# Designing a nanobody against a Helicobacter pylori restriction subunit

The target is restriction endonuclease subunit S from Helicobacter pylori.

Target sequence: MDALTTPLNWQRVRLGDICEIVKGQQINKISLNNTDKYPVINGGIDFLGYTNKFNVSKNTIAISEGGTCGYVRFMTSNFWSGGHNYSLQKISNKVNNLCLYHILKSYEKDIMKLGVGSGLKNIQLKALKDFEIPLPPLNEQIAIANILSDLDHYLYTLDALILKKESVKKA

Starting nanobody, numbered sequentially along the chain: QVQLQESGGGLVQAGGSLRLSCAASGNIRSILHSGWYRQAPGKEREFVAGILSGLIAYADSVKGRFTISRDNAKNTVYLQMNSLKPEDTAVYYCAAVDKKFMRRYWGQGTQVTVSS

Here is the predicted structure of the unmutated complex.
Amino acid sequence: MDALTTPLNWQRVRLGDICEIVKGQQINKISLNNTDKYPVINGGIDFLGYTNKFNVSKNTIAISEGGTCGYVRFMTSNFWSGGHNYSLQKISNKVNNLCLYHILKSYEKDIMKLGVGSGLKNIQLKALKDFEIPLPPLNEQIAIANILSDLDHYLYTLDALILKKESVKKA
Amino acid sequence: QVQLQESGGGLVQAGGSLRLSCAASGNIRSILHSGWYRQAPGKEREFVAGILSGLIAYADSVKGRFTISRDNAKNTVYLQMNSLKPEDTAVYYCAAVDKKFMRRYWGQGTQVTVSS
Repeated sequence: MDALTTPLNWQRVRLGDICEIVKGQQINKISLNNTDKYPVINGGIDFLGYTNKFNVSKNTIAISEGGTCGYVRFMTSNFWSGGHNYSLQKISNKVNNLCLYHILKSYEKDIMKLGVGSGLKNIQLKALKDFEIPLPPLNEQIAIANILSDLDHYLYTLDALILKKESVKKA
Repeated sequence: QVQLQESGGGLVQAGGSLRLSCAASGNIRSILHSGWYRQAPGKEREFVAGILSGLIAYADSVKGRFTISRDNAKNTVYLQMNSLKPEDTAVYYCAAVDKKFMRRYWGQGTQVTVSS
């Protein structure tokens, strides 16, 4: 066996071993509006509304628990995580959050398959904790994140409205 | 199983250019990451450039000089190397990470030699 067949330096990891997965808290939909500062994320692709308080800080990955269960997003603002949403908090210092988001997004269809139920599906916390992903070496993660932050800024400022409209049509 | 075959290496003068190719065969639809790495004699293998789900990253030492790209119709990843320097002399390896089995596969490598 030569060096070209030696085990990979990418590691298979459980999601629950690299972060804390936190279910959100219900909020009264009647209290939401279009003028407050913080978006409210629940099970759907679209924001449920806006509110003047938040329970999750910006730069956090969110995964829908119900509705469009398994939908993976990266929140660039502080937000309220609702009762049908998970947020990935306390990310390990061996993991870059933006890189993790893109790995999880590439596995989004597999994450959606974790949903159980005959009608509206939900993802159980244990199933999400046990979900495995390949994790690159930290230097490769950082190289990806540096490129992505420049690209995400550009796309966010120029094409964000188009992406929002496309997401509404798919919900 | 993914099999990788590099080509396009050779001897080039400083300031010159080369284009490396990495042809993939086997279970190609399961590739999560494609990348180029290099190893100079007596040194450890280092990251050069990579594509993760369509997103491209470069090592600082090659940024602005090298360009990675993928042709999905040919199942081939390229590394266009411009403004080559003697310190770019190395064996260049392509690699892919399988999405399903989460395993990295390596090609056999292609020699790039940059003379002054």

All structures and outcomes here are computed rather than measured, so real binding may differ.

## L to F at positions 52 and 55

In the starting design, the first template, binder L52 rests against target W10, I103 and I144, and binder L55 against target H102 and L148. Is this candidate predicted to bind at least as well?

Result: No, it falls far short, with no reliable binding pose. Two aromatic rings may crowd the target's helices, though neither substitution is tested alone.

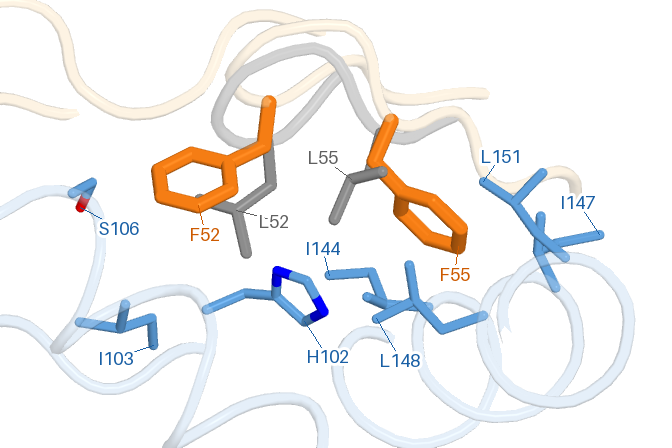
L to F at positions 52 and 55, overlaid on the template's pose near target H102, I144 and L148, with old side chains gray, new ones orange and target residues blue. Dashes in these pictures mark polar contacts in a single prediction; the text counts only contacts that most of the models share.

## L to A at position 52

Binder L52, in CDR2, touches target W10, I103 and I144. What does alanine here do to binding?

Result: Predicted binding becomes much weaker, and no convincing pose emerges. A methyl group is probably too small to cover this hydrophobic patch.

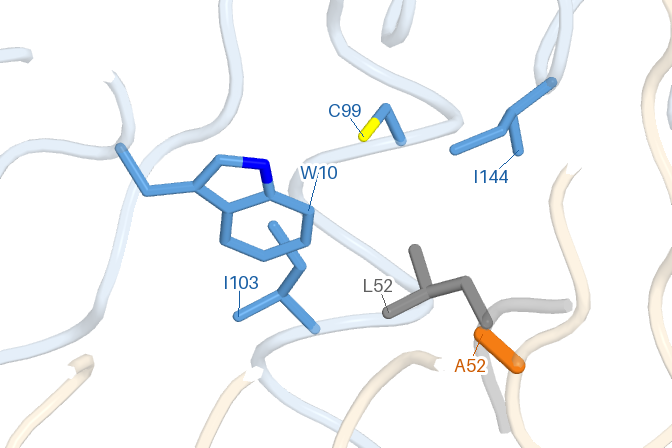
L to A at position 52, overlaid on the template's pose near target W10, I103 and I144.

## R to Q at position 104

Binder R104, in CDR3, lies against target W10 and forms a salt bridge with target E140. Is the substitution affinity-enhancing, affinity-reducing or neutral?

Result: It is predicted to enhance affinity, and the candidate becomes the template. Q104 touches target N9 and W10 and hydrogen-bonds to the W10 backbone. That fit may outweigh the loss of both the arginine's salt bridge and the one between binder K99 and target D110.

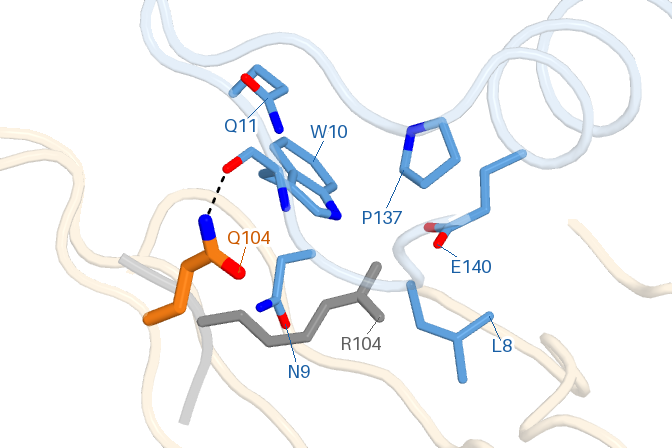
R to Q at position 104, with target N9, W10 and E140.

## F to T at position 101

Binder F101, in CDR3, hydrogen-bonds through its backbone to target R12. Should you expect threonine to boost binding?

Result: Yes, a boost is predicted, and the substitution joins the template. T101 only grazes target R12, so the contacts do not explain the gain.

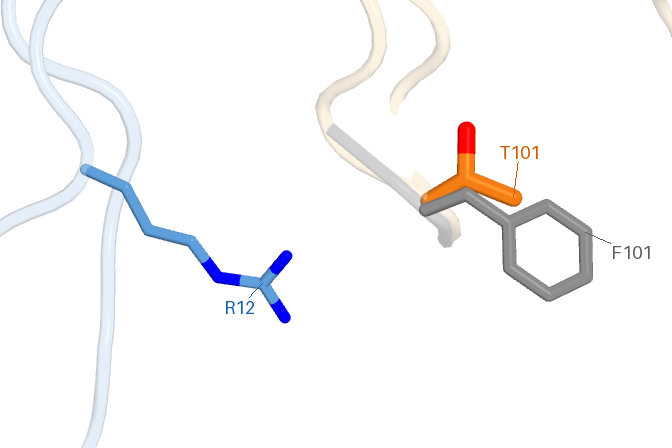
F to T at position 101, beside target R12.

## M to I at position 102

Binder M102, in CDR3, nestles against target R12, E132, I133 and P134. Does the isoleucine candidate at least equal the template?

Result: Yes, its predicted binding is about the same, though the template keeps methionine. I102 reaches the same residues, suggesting that either hydrophobic shape suits this site.

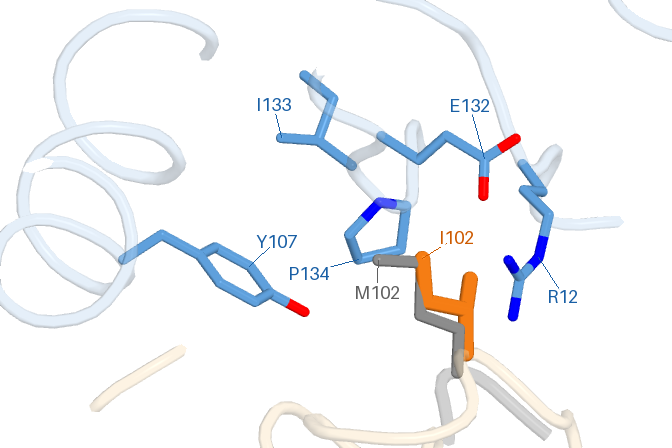
M to I at position 102, with target R12, E132, I133 and P134.

## L to P at position 52

Binder L52 now touches target W10, H102 and I144, and its backbone hydrogen-bonds to H102. What consequence does proline have?

Result: Modelled binding becomes far weaker, with no dependable pose. Proline lacks leucine's reach, has no backbone NH and restricts loop shape, any of which could matter.

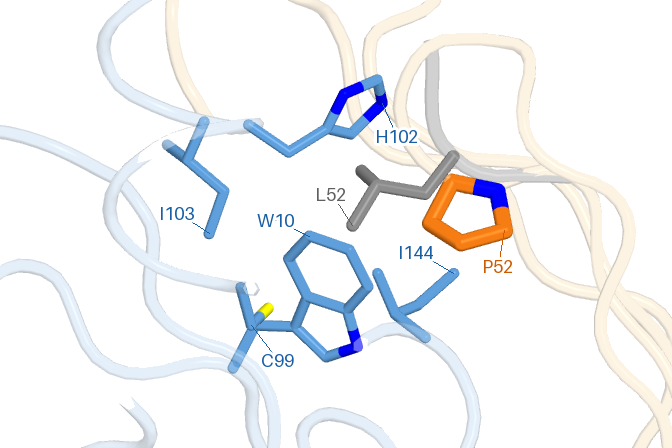
L to P at position 52, overlaid on the template's pose near target W10, H102 and I144.

## L to D at position 32

Binder L32, in CDR1, sits against target Y107 and P134. Does aspartate enhance affinity, reduce it or leave it alone?

Result: It sharply reduces predicted affinity. D32 finds no consistent partner, and binder L52 and S53 lose contacts with target H102. A charged carboxylate is probably a poor match for these largely nonpolar rings.

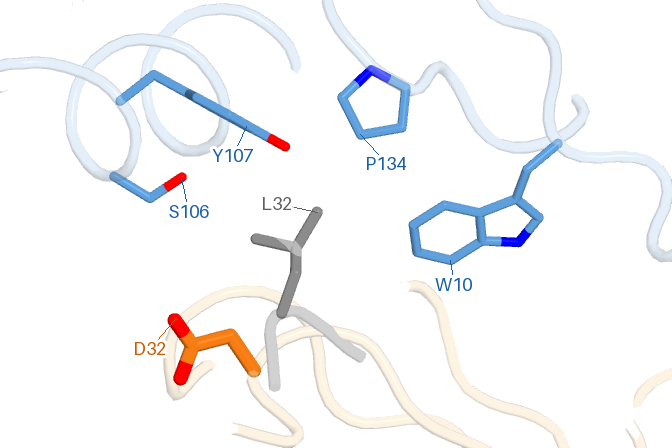
L to D at position 32, with target Y107 and P134.

## L to S at position 55

Binder L55, in CDR2, leans on target H102 and L148. Is a boost likely with serine?

Result: No, expect a steep decline. The binder shifts, and S55 meets target L155 instead. Binder L52 leaves target H102, and binder Y37 loses its packing against target E140. Small, polar serine seems unable to anchor the loop on the helices.

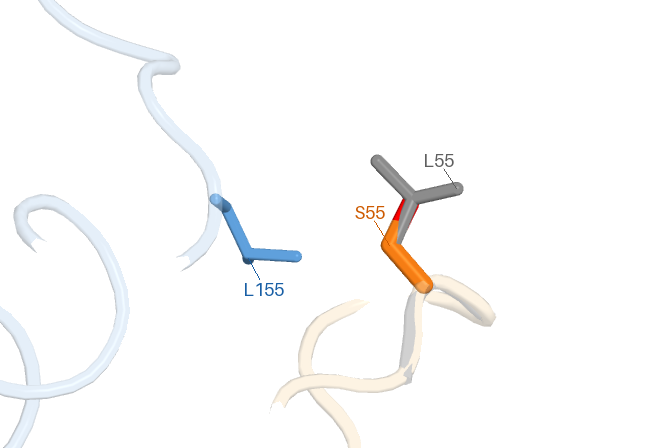
L to S at position 55 near target L155, with the old binder overlaid on the new pose.

## H to I at position 33

Binder H33, in CDR1, lies against target W10. You need a binder at least as good as the template: does this candidate clear that bar?

Result: No, it is predicted to fall far short. I33 still touches target W10, but binder L52 loses both that residue and its hydrogen bond to target H102. The branched side chain may disturb how CDR2 sits.

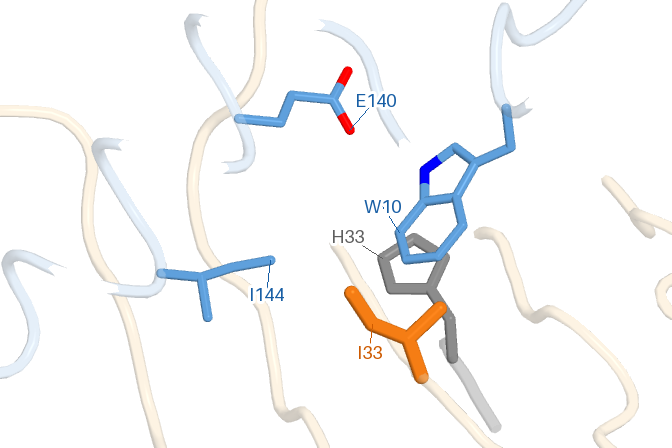
H to I at position 33, with target W10, E140 and I144.

## L to V at position 32 and K to Q at position 99

Binder L32 touches target Y107 and P134. Binder K99, in CDR3, hydrogen-bonds to the backbone of target S106, lies along target Y107 and bonds to it through its own backbone. How does binding respond to the pair?

Result: It is predicted to weaken greatly, leaving no trustworthy pose. Both substitutions could loosen the hold around target Y107, but their effects cannot be separated.

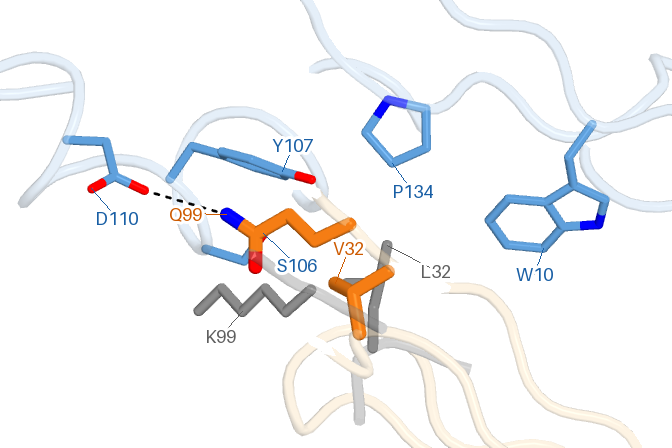
L to V at position 32 and K to Q at position 99, with target S106, Y107 and P134.

## K to S at position 99

Binder K99 hydrogen-bonds with target S106 and Y107 and rests on the latter. Would you class serine as enhancing, reducing or neutral for affinity?

Result: Strongly reducing in the prediction, which cannot place the binder reliably. Serine probably lacks the length to lie along target Y107 and reach the S106 backbone.

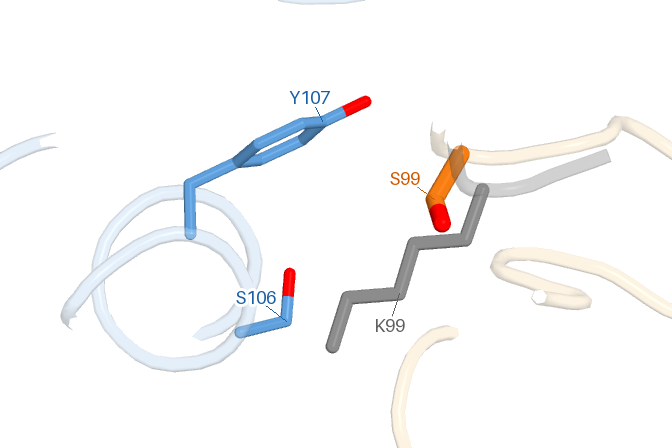
K to S at position 99, with target S106 and Y107.

## V to Y at position 97 and Q to S at position 104

In CDR3, binder V97 and Q104 both touch target W10, and Q104 hydrogen-bonds to its backbone. Should you expect stronger binding?

Result: No, expect a large decline. Y97 touches target W10 and P134, while S104 merely brushes target L8. Binder M102 loses target P134, and binder L52 loses target H102. Crowding by tyrosine, serine's short reach or both may be responsible.

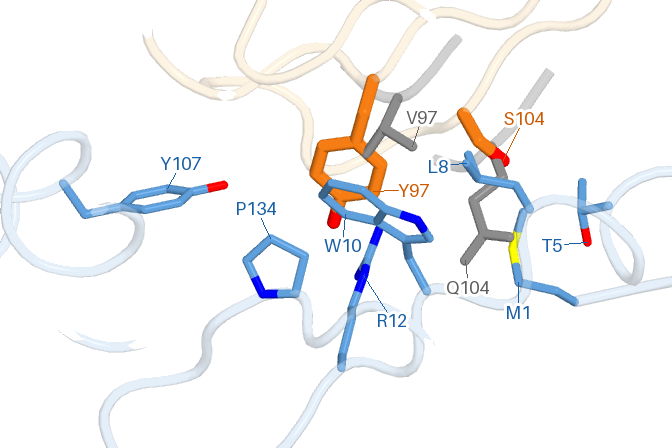
V to Y at position 97 and Q to S at position 104, with target L8, W10 and P134.

## H to Y at position 33

Binder H33 contacts target W10. Does a candidate with tyrosine here match or surpass the template?

Result: No, its computed binding is far weaker. Y33 keeps the W10 contact, but binder L52 and S53 lose contacts with target H102. Isoleucine has a similar effect, suggesting that histidine's size or polarity helps CDR2 settle.

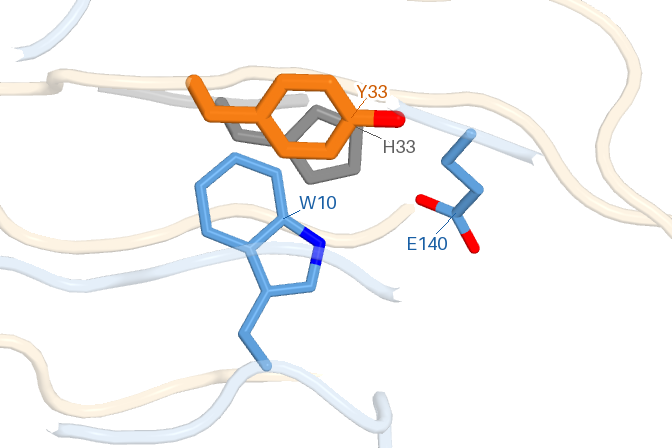
H to Y at position 33, with target W10 and E140.

## S to F at position 53

Binder S53, in CDR2, touches target H102 and hydrogen-bonds to it through the binder backbone. What effect does phenylalanine have?

Result: Predicted binding becomes much weaker. F53 spreads over target W10, H102, I103, S106 and P136, while binder L52 loses its hold on H102. The ring may displace its neighbor, so a wider footprint need not mean a better fit.

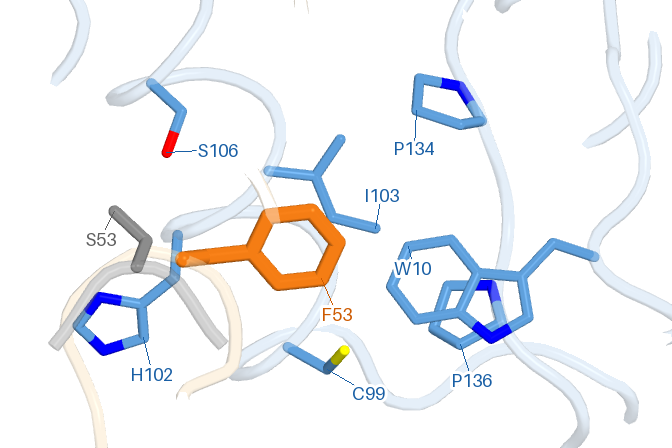
S to F at position 53, with target W10, H102, I103, S106 and P136.

## S to I at position 53

Binder S53 sits against target H102, with a backbone hydrogen bond to it. Is isoleucine affinity-enhancing, affinity-reducing or neutral?

Result: It is predicted to reduce affinity greatly. I53 contacts target S106 instead of H102. Together with phenylalanine, this suggests that bulky hydrophobic side chains do not suit the position.

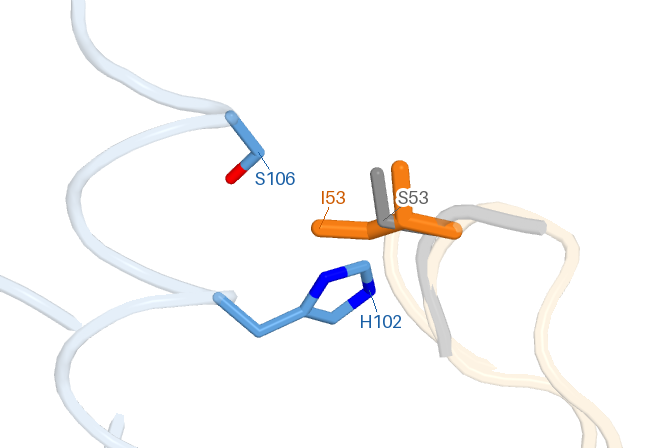
S to I at position 53, with target H102 and S106.

## L to I at position 55 and Q to M at position 104

Binder L55 touches target H102 and L148, while binder Q104 touches target W10 and bonds to its backbone. Should you expect this pair to boost binding?

Result: Yes, a boost is predicted, and both substitutions enter the template. I55 keeps leucine's partners and adds target I144 and I147. M104 lies against target N9 and W10 without the backbone bond, and binder W106 gains a hydrogen bond to N9. Better hydrophobic packing is a plausible cause, but neither substitution can be credited alone.

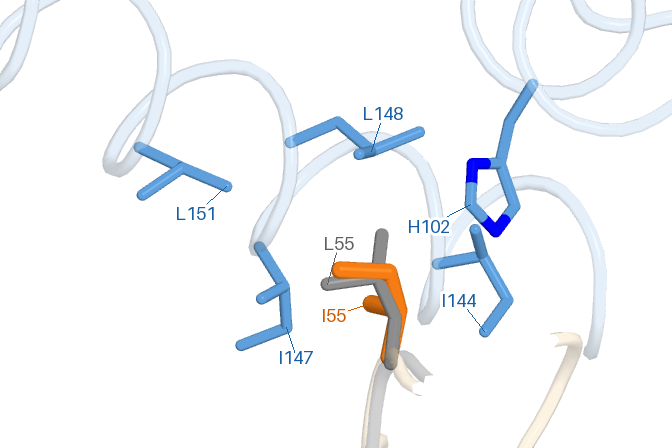
L to I at position 55, with target H102, I144, I147 and L148.

## L to N at position 32 and T to S at position 101

In this template, binder L32 rests on target P134, and the backbone of binder T101 hydrogen-bonds to target R12. Is the candidate at least as good?

Result: No, predicted binding falls far short. S101 keeps the bond, but N32 only skims target S106, Y107 and P134, and binder I55 loses target I144. The earlier aspartate result points toward position 32, although this pair does not isolate it.

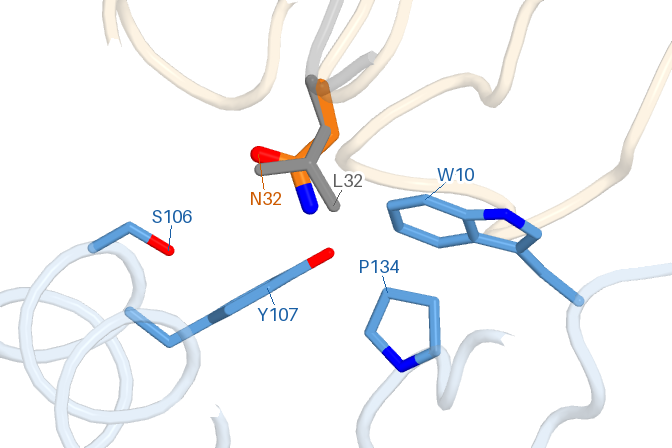
L to N at position 32, with target S106, Y107 and P134.

## L to F at position 52 and I to L at position 55

Binder L52 touches target W10, H102 and I144, with a backbone bond to H102. Binder I55 covers target H102, I144, I147 and L148. What happens to binding?

Result: It is predicted to weaken. F52 keeps leucine's contacts and adds target I103, whereas L55 gives up target I144 and I147. Reduced packing at 55 or extra bulk at 52 could explain the decline.

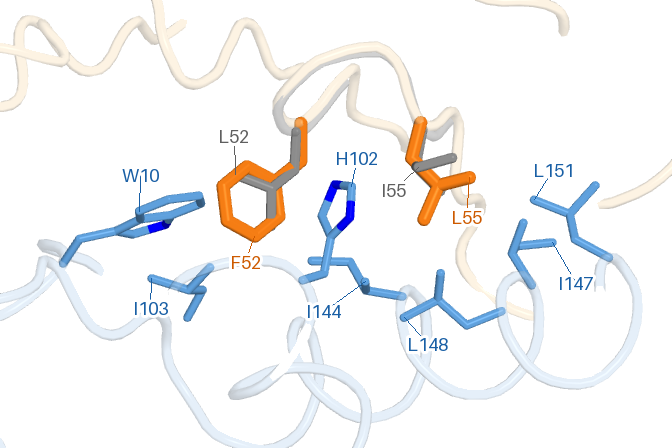
L to F at position 52 and I to L at position 55, with target W10, H102, I103, I144 and I147.

## What this target wants from a binder

The best design carries L to I at position 55, F to T at position 101 and R to M at position 104, the last by way of glutamine. It is predicted to bind far better than the starting nanobody, with a confidently modelled interface.

Final sequence: QVQLQESGGGLVQAGGSLRLSCAASGNIRSILHSGWYRQAPGKEREFVAGILSGIIAYADSVKGRFTISRDNAKNTVYLQMNSLKPEDTAVYYCAAVDKKTMRMYWGQGTQVTVSS

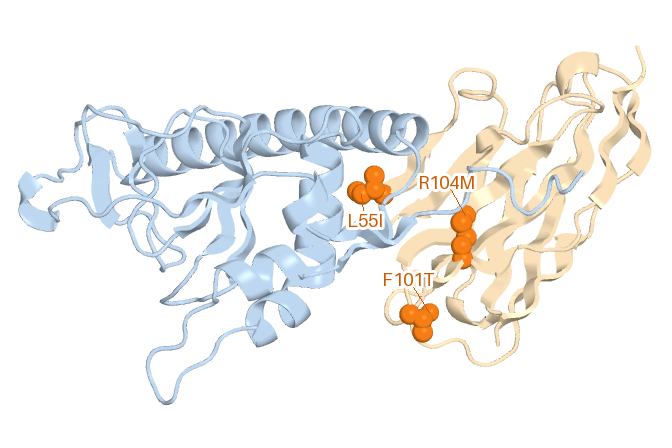
The final complex, with the target pale blue, the binder pale orange and side chains that differ from the start as orange spheres.

The predictions favor medium-sized hydrophobic side chains across much of the interface. Binder L52 and I55 cover the target's helical surface around H102 and I144, and binder L32 rests on target P134. Methionine or isoleucine at binder position 102 fits the target strand from E132 to P134. Binder H33, V97 and M104 gather around target W10, and position 104 needs no positive charge, since glutamine improves on arginine.

The favored designs also keep a long lysine at binder position 99 for target S106 and Y107, a small serine at 53 beside target H102, and threonine at 101. Binder framework residues Y37 and F47 meet target E140, though no candidate varies them.

The predictions argue against alanine or proline at binder position 52, aspartate at 32, serine at 55 or 99, isoleucine or tyrosine at 33, and hydrophobic bulk at 53. Phenylalanine at 52 or 55 and tyrosine at 97 look unpromising, but appear only in paired substitutions. Many of the poorer candidates lose contacts between CDR2 and target H102, so the predictions favor preserving that fit over adding contacts at its expense.